# Reshaping a minibinder for a Tox-REase-5 protein

Our target is a Tox-REase-5 domain-containing protein from Sphingobacteriaceae.

Here is its sequence: MKFNGINNGTLLEAKSSYDNFVNKNGEFQDWFIGKDPLVDQARRQLEAANGSVIEWNFSSQKSLNATKTLFEQNNIRSILLKYTPIN

And here is the minibinder we start from: SKQEKERKFREQFKKAFKEAKKMSKEDRKEFVTIVIEIFAEMAKQYPGFKDLLKQMEKVFLEMKNELN

The two are predicted to dock like this:
Amino acid sequence: MKFNGINNGTLLEAKSSYDNFVNKNGEFQDWFIGKDPLVDQARRQLEAANGSVIEWNFSSQKSLNATKTLFEQNNIRSILLKYTPIN
Amino acid sequence: SKQEKERKFREQFKKAFKEAKKMSKEDRKEFVTIVIEIFAEMAKQYPGFKDLLKQMEKVFLEMKNELN
Repeated sequence: MKFNGINNGTLLEAKSSYDNFVNKNGEFQDWFIGKDPLVDQARRQLEAANGSVIEWNFSSQKSLNATKTLFEQNNIRSILLKYTPIN
Repeated sequence: SKQEKERKFREQFKKAFKEAKKMSKEDRKEFVTIVIEIFAEMAKQYPGFKDLLKQMEKVFLEMKNELN
């Protein structure tokens, strides 16, 4: 399993902006093909982490919030979602 | 199952293509750029669907090139 980096035992993942795939309710469109890959990636990372903290960094609050909702809907609650406007 | 995942990819591909066509040229260019990234990463993530996903990526690359 690959991560974008490691900082002080935290496994780091940088995510692209998905704003164009977020509806007016702040959720990913039902047709957004990236939903299953995001959930699959998160689950594989959690399996590989062995207790390490995982942090996903977003350059957009909108994409962060949509990912948060997606993870809640899929019972993924252990990944830190961080807004990093430079990334 | 593999057959069901392929069906979902094709269905979502068709809908993403339709949504892109509804957008202004400026919005469509941004949208398609991200879709291309997603398919490229999916081809790495799901090697059993690599050929299919690269074909889908190519369709959006062609759409992006037509916008330039």

Every structure and binding effect that follows is computed rather than measured, so any of them may be mistaken.

## Step 1: D27Q/F31A

Let's begin on the binder's second helix with D27Q/F31A. D27 only grazes the target's N20, while F31 rests against target N20, F21 and W31.

The pair is predicted to bind better, and we carry it forward. Q27 still grazes N20, and A31 keeps only F21. Binder Q45 gains a hydrogen bond to target R44, although the first helix loses some packing. Perhaps removing the bulky ring lets the binder settle differently, but we cannot separate the two mutations.

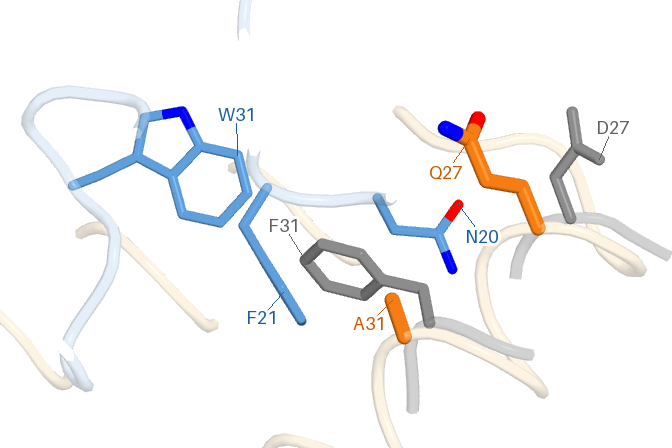
F31A and D27Q beside target N20, F21 and W31, with old side chains in gray, new ones in orange and target residues in blue. Only one of the repeated predictions is pictured each time, with dashes for its possible hydrogen bonds; the description keeps to bonds found in a majority of the models.

## Step 2: Q12W/E19Q

Now cross to the first helix for Q12W/E19Q. Here Q12 lies against the target's I33, and E19 against its W31.

Predicted binding is far worse, so we keep the step 1 design. The variant has no reliable placement on the target, leaving us no new contacts to read. Tryptophan may be too large here, though E19Q could contribute too.

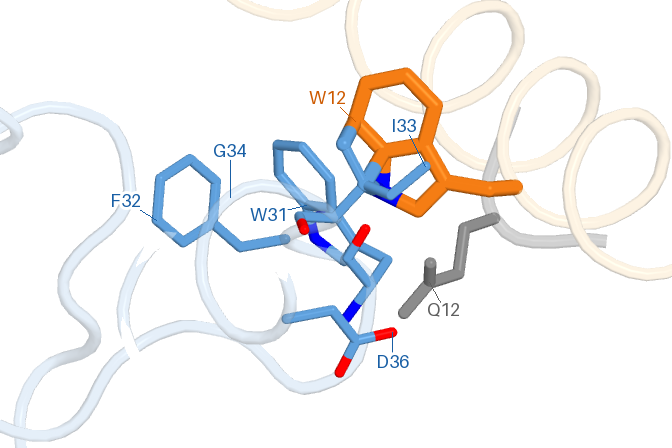
Q12W with target W31, F32, I33, G34 and D36.

## Step 3: K15R/M23L/E30D

Next comes K15R/M23L/E30D. On the first helix, K15 leans on target W31. M23, in a loop, brushes target N20 and W31, and E30, on the second helix, hydrogen-bonds to N20.

This combination is predicted to bind worse, and we set it aside. R15 keeps W31 and adds a salt bridge to the target's D30. However, L23 makes no lasting contact, and the binder's shorter D30 loses the hydrogen bond. The losses around N20 may outweigh the new charge pair.

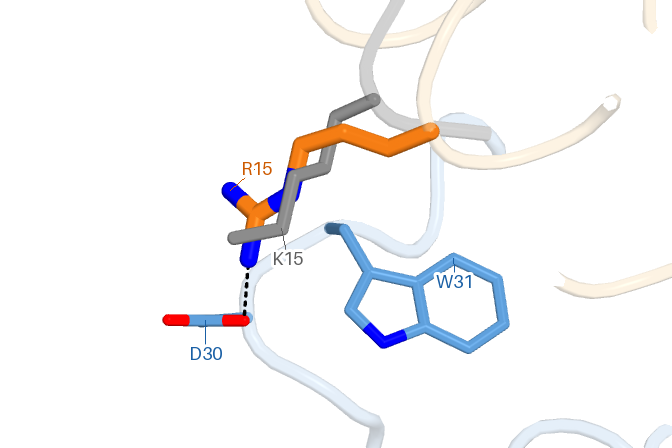
K15R next to target D30 and W31.

## Step 4: I38N/E41W

With I38N/E41W we reach the middle of the second helix. I38 sits against target F32, I33 and G34, and E41 forms a salt bridge with target K2.

The prediction is for worse binding, so neither stays. N38 touches target I33, G34 and P37 but leaves F32, while W41 trades the salt bridge for target P37 and D40. Despite some gains elsewhere, hydrogen bonds to target S16 and D40 disappear. A polar amide is plausibly a poor substitute for isoleucine on this greasy patch.

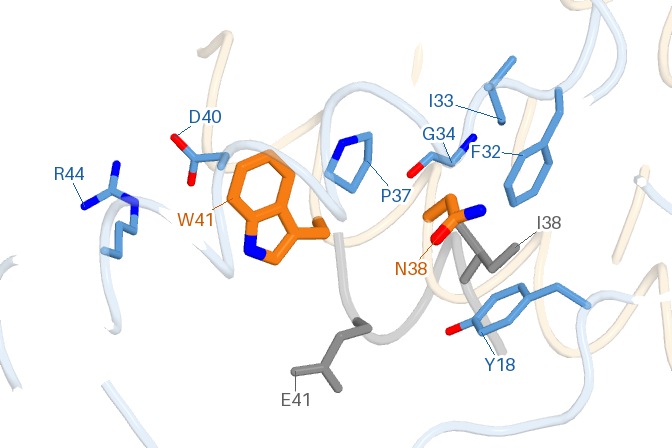
I38N and E41W among target residues including F32, I33, G34, P37 and D40.

## Step 5: K15R/A43Q

Now consider K15R/A43Q. K15, you'll remember, rests on target W31, while A43, on the second helix, has no consistent partner on the target.

This version is predicted to bind better and becomes the best design so far. R15 again lies on W31 and pairs with target D30, while Q43 stays out of contact. Arginine suits such a spot, offering a flat, positive group to an aromatic ring and a neighboring acid. It is the likelier contributor, which would point to the other mutations in step 3, but we never see it alone.

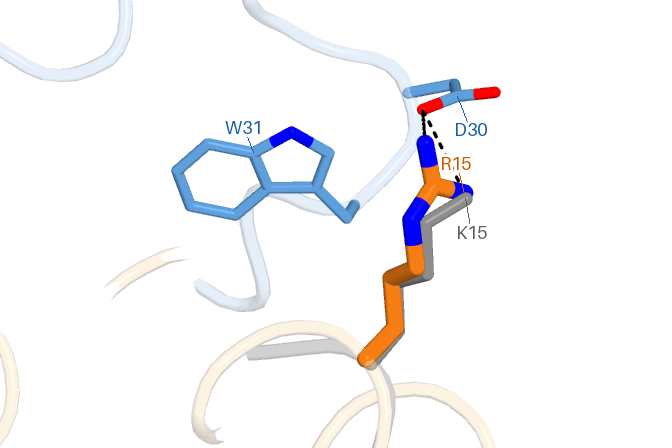
K15R alongside target D30 and W31.

## Step 6: E30S/L61I/E62K

What about E30S/L61I/E62K? In the best design so far, E30 only skims target N20. L61 and E62, on the third helix, make no regular contact with the target.

Predicted binding is essentially unchanged, and we stay with step 5. S30 hydrogen-bonds to N20, and the third-helix positions remain uninvolved. Meanwhile, binder K5 loses a salt bridge to target D40, and binder Y46 comes off target P37. The gain and losses may simply cancel.

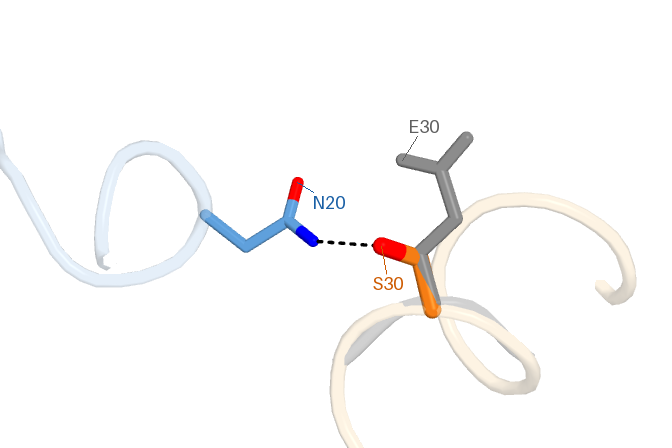
E30S near target N20.

## Step 7: F13G/E37S

F13G/E37S shrinks two side chains. F13, on the first helix, has only a glancing contact with target I33, while E37, on the second, hydrogen-bonds to target S16.

The variant is predicted to bind about as well, and we don't adopt it. G13 still skims I33, S37 gives up the hydrogen bond, and binder K5 and Y46 lose the same contacts as in step 6. Apparently neither the F13 ring nor the bond to S16 is essential.

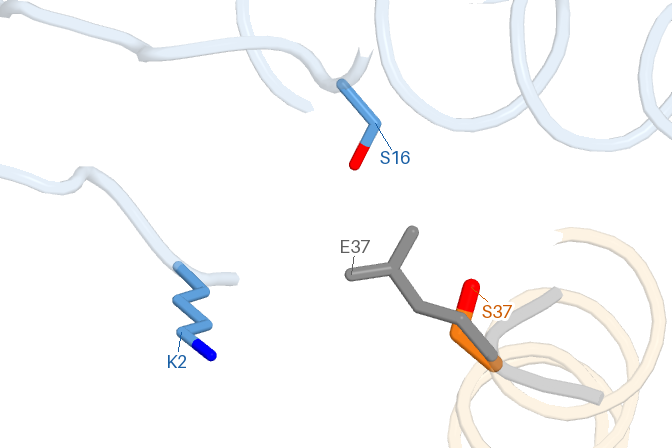
E37S with target K2 and S16.

## Step 8: Q12Y/I34S

Q12Y/I34S involves both interface helices. Q12 meets target I33, and I34, on the second helix, nestles against the target's aromatic Y18 and F21.

Here we get far worse predicted binding, with no dependable bound arrangement, and we drop the pair. Tyrosine may crowd position 12, as we suspect tryptophan does, while serine replaces a hydrophobic contact with a small polar group. Either could be responsible.

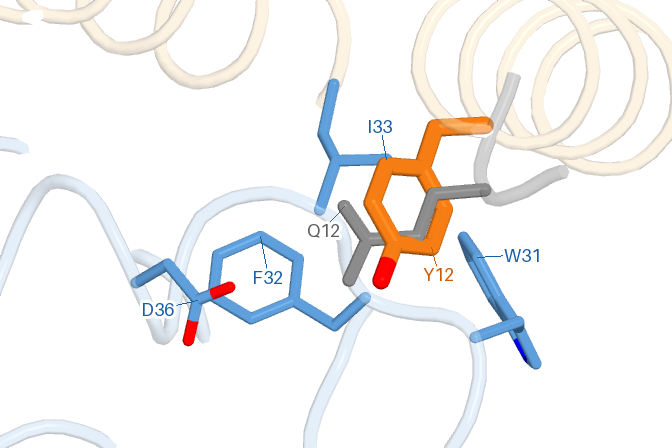
Q12Y amid target W31, F32, I33 and D36.

## Step 9: I34F/V35A

Stay on the second helix for I34F/V35A. Both original residues touch target F21, and I34 also reaches target Y18.

The result is predicted to bind far worse, so step 5 stands. We have no trustworthy complex to inspect. Enlarging one side chain while trimming its neighbor could spoil the fit against the target's rings, even though both remain hydrophobic.

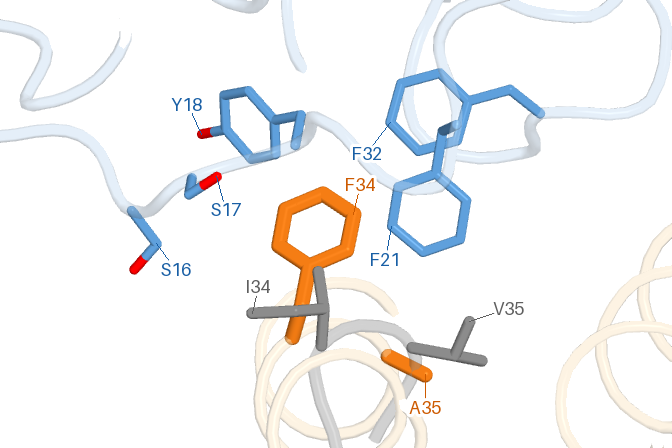
I34F and V35A with target residues including Y18, F21 and F32.

## Step 10: R15L/A31L

R15L/A31L revisits two positions we have already changed. R15 engages target D30 and W31, and A31 touches target F21.

Binding is predicted to be far worse, and both leucines go. L15 keeps W31 but cannot form the salt bridge. L31 reaches F21 and W31, much as phenylalanine does in the starting design, and binder Q45 loses its hydrogen bond to target R44. That echoes step 1 in reverse, suggesting that bulk at 31 shifts the binder, although the lost charge may matter too.

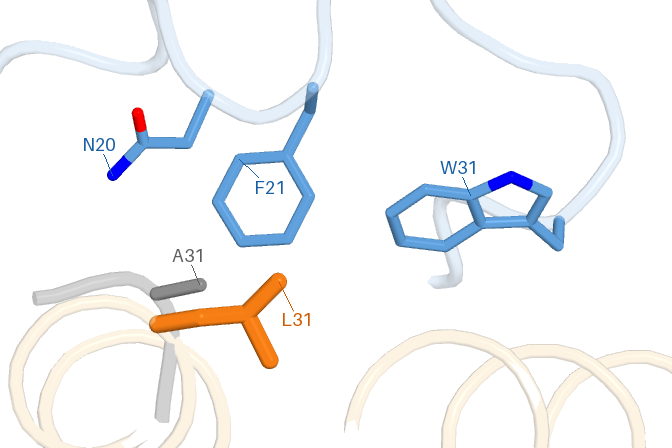
A31L beside target N20, F21 and W31.

## Step 11: F13S/A16P

Back on the first helix, we have F13S/A16P. Both original contacts are faint, F13 with target I33 and A16 with target W31.

This pair is predicted to bind far worse and is discarded. Its position on the target is uncertain. Since step 7 tolerates losing the F13 ring, proline is the stronger suspect: it lacks the backbone hydrogen that a helix needs for its regular bonding.

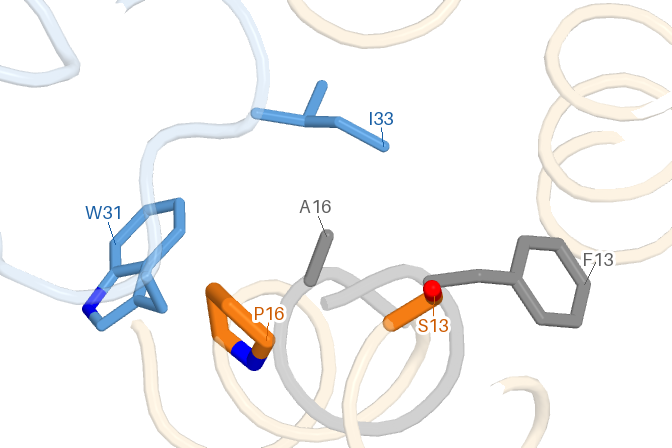
A16P and F13S near target W31 and I33, with the variant laid onto the earlier design's pose.

## Step 12: E19P/I34L/Q45N

E19P/I34L/Q45N spans the interface. E19 rests on target W31, I34 on target Y18 and F21, and Q45, at the end of the second helix, hydrogen-bonds to target R44.

Together they give far worse predicted binding, and we keep none. No convincing complex emerges. Proline could again disturb the first helix, but we cannot clear the differently branched leucine or the shorter amide.

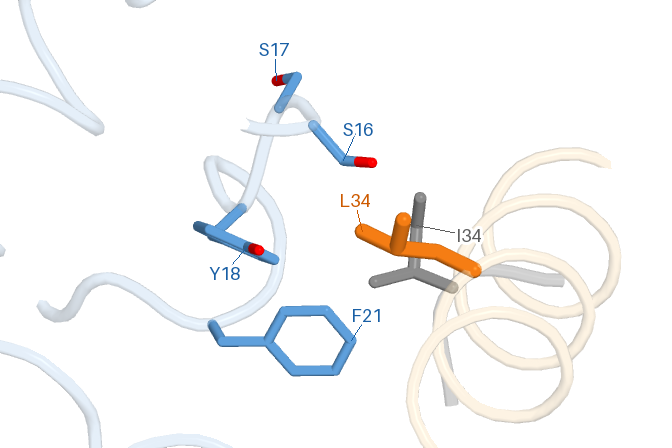
I34L near target S16, S17, Y18 and F21, with the variant superimposed on the earlier design's pose.

## Step 13: I34A/Q45M

Two of those positions return in I34A/Q45M. Again, I34 starts against target Y18 and F21, and Q45 is bonded to target R44.

Predicted binding holds roughly level, so step 5 remains the best design so far. A34 retains only Y18, while M45 stretches across target P37, D40, Q41 and R44. Binder M23 and Q27 gain contacts with target N20, but binder K5 and R15 lose their salt bridges. New packing may offset the losses, and in this company I34 is evidently replaceable.

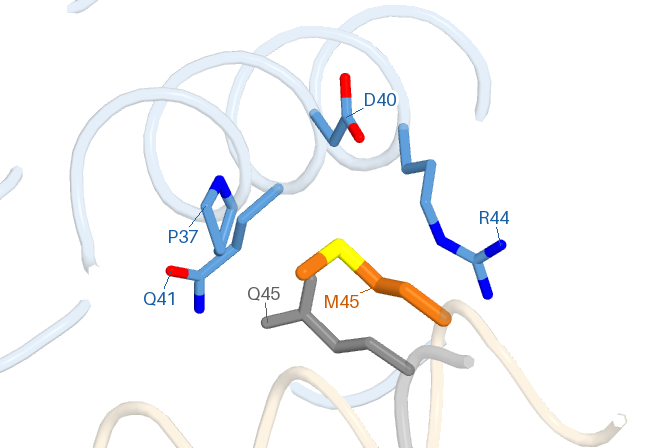
Q45M with target P37, D40, Q41 and R44.

## Step 14: E37D/I38K

Now take E37D/I38K, side by side on the second helix. E37 bonds to target S16, and I38 lies over target F32 and G34.

The design is predicted to bind far worse, without a well-defined placement, and we leave it behind. The S16 bond looks dispensable in step 7, so suspicion falls on lysine. Burying a charge against F32 would be costly, consistent with our reading of asparagine in step 4.

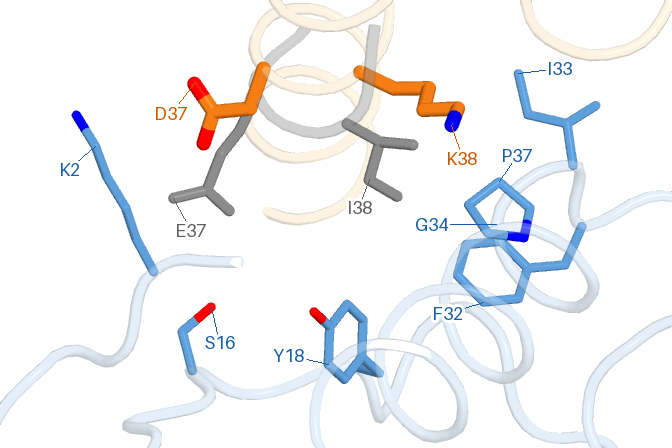
I38K and E37D among target residues including K2, S16, F32 and G34.

## Step 15: E4A/Q12L/E41D

That brings us to E4A/Q12L/E41D. On the first helix, E4 has no stable target contact and Q12 touches target I33. On the second, E41 pairs with target K2.

This one is predicted to bind better, and all three mutations go forward. L12 touches both W31 and I33 on the target, and binder Q27 gains a hydrogen bond to target N20. A4 and D41 make no lasting contact, and the salt bridges to target K2 and D40 are gone. Leucine plausibly fills a hydrophobic space without an aromatic ring's bulk, though its companions may share the credit.

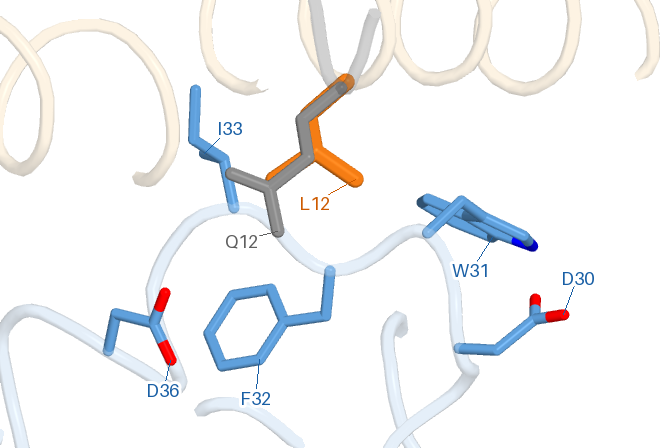
Q12L with target D30, W31, F32, I33 and D36.

## Step 16: L12Y/A16E/A31Y

From there we look at L12Y/A16E/A31Y. L12 contacts target W31 and I33, A16 just reaches W31, and A31 now sits against target N20 and F21.

Far worse binding is predicted, so we stay with step 15. Without a reliable complex we can only infer crowding. Every variant with an aromatic residue at 12 fares poorly, and this one also restores bulk at 31 and puts a charge beside W31.

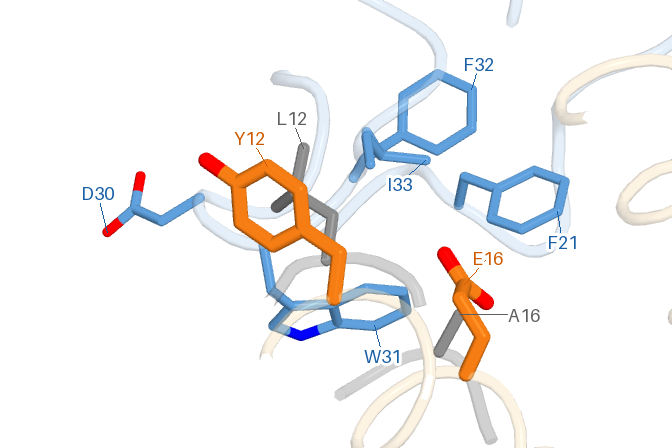
L12Y and A16E with target F21, D30, W31, F32 and I33.

## Step 17: E30K/A31G/K44L

E30K/A31G/K44L runs along the second helix. E30 now hydrogen-bonds to target N20, A31 touches target N20 and F21, and K44 sits near another positive charge, target K2.

The trio is predicted to bind far worse and is not kept. L44 removes the like-charge pairing but makes no steady contact. K30 and G31 only brush the target, and both hydrogen bonds to N20, from binder positions 27 and 30, vanish. Glycine may offer too little surface and loosen the helix, while the charge reversal could add to the cost.

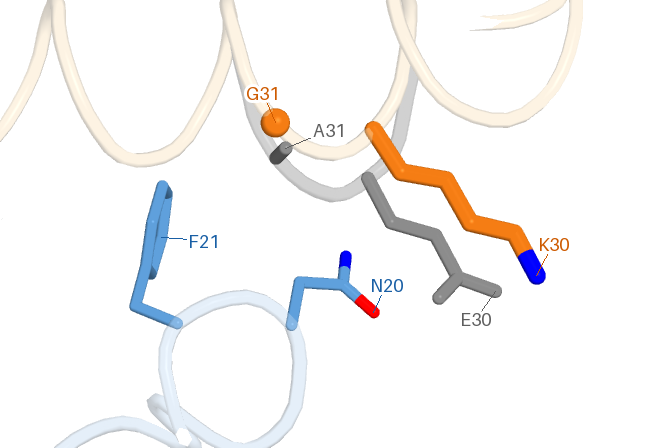
A31G and E30K beside target N20 and F21.

## Step 18: K5R/M56I

Now look at K5R/M56I. In the best design so far, neither K5, on the first helix, nor M56, on the third, consistently touches the target.

We see worse predicted binding and keep neither. R5 forms a salt bridge with target D40, and I56 stays out of contact, so the contacts don't explain this result.

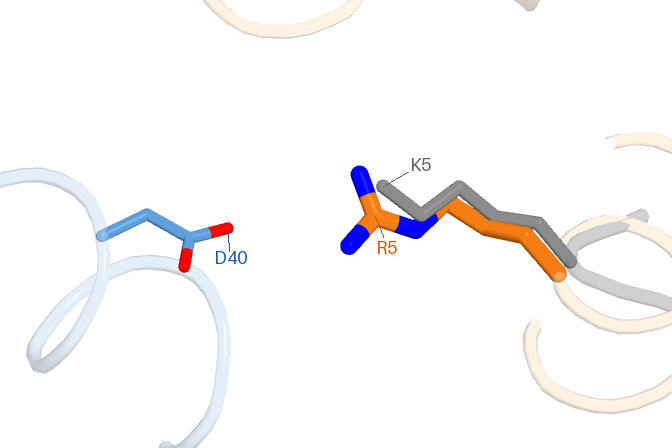
K5R near target D40.

## What this target wants

The best design overall comes from step 15. It carries E4A/Q12L/K15R/D27Q/F31A/E41D/A43Q and is predicted to bind far better than the start, with a confidently modelled interface.

Here is its sequence: SKQAKERKFRELFKRAFKEAKKMSKEQRKEAVTIVIEIFADMQKQYPGFKDLLKQMEKVFLEMKNELN

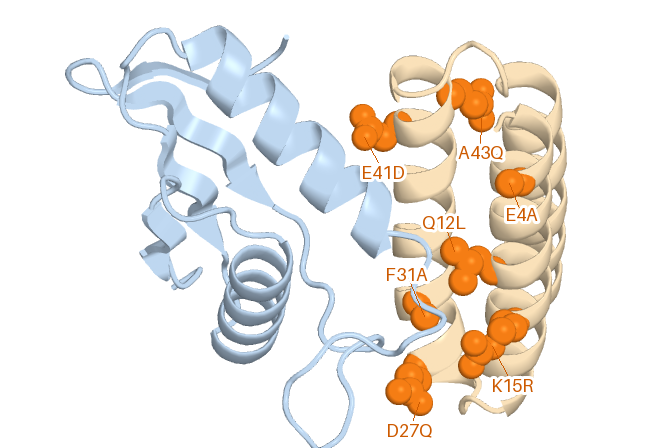
The whole final complex, with the target in pale blue, the binder in pale orange and side chains that differ from the start as orange spheres.

So what should you take away? Our mutations always arrive in groups, so lessons about single positions are inferences. The predictions favor a hydrophobic center spread over two helices. Binder L12 covers target W31 and I33, binder I34 and V35 meet the target's Y18 and F21 patch, and binder I38, F39 and M42 lie along target F32, I33, G34 and P37. At binder position 31, they favor alanine over both larger residues and glycine.

Around that center, they favor complementary polar groups, notably arginine at 15 for target D30 and W31. In the final model, binder K8 also pairs with target D36, Q27 and E30 bond to target N20, and Q45 and Y46 bond to target R44 and D40. This rim has some give, since serine at 30 or 37, or methionine at 45 alongside alanine at 34, appears in designs predicted to bind about equally well.

The predictions argue against aromatic residues at 12, polar or charged residues at 38, and proline within the first helix. They also caution us that an extra salt bridge need not help, and that a side chain of suitable size can serve better than one that touches more of the target.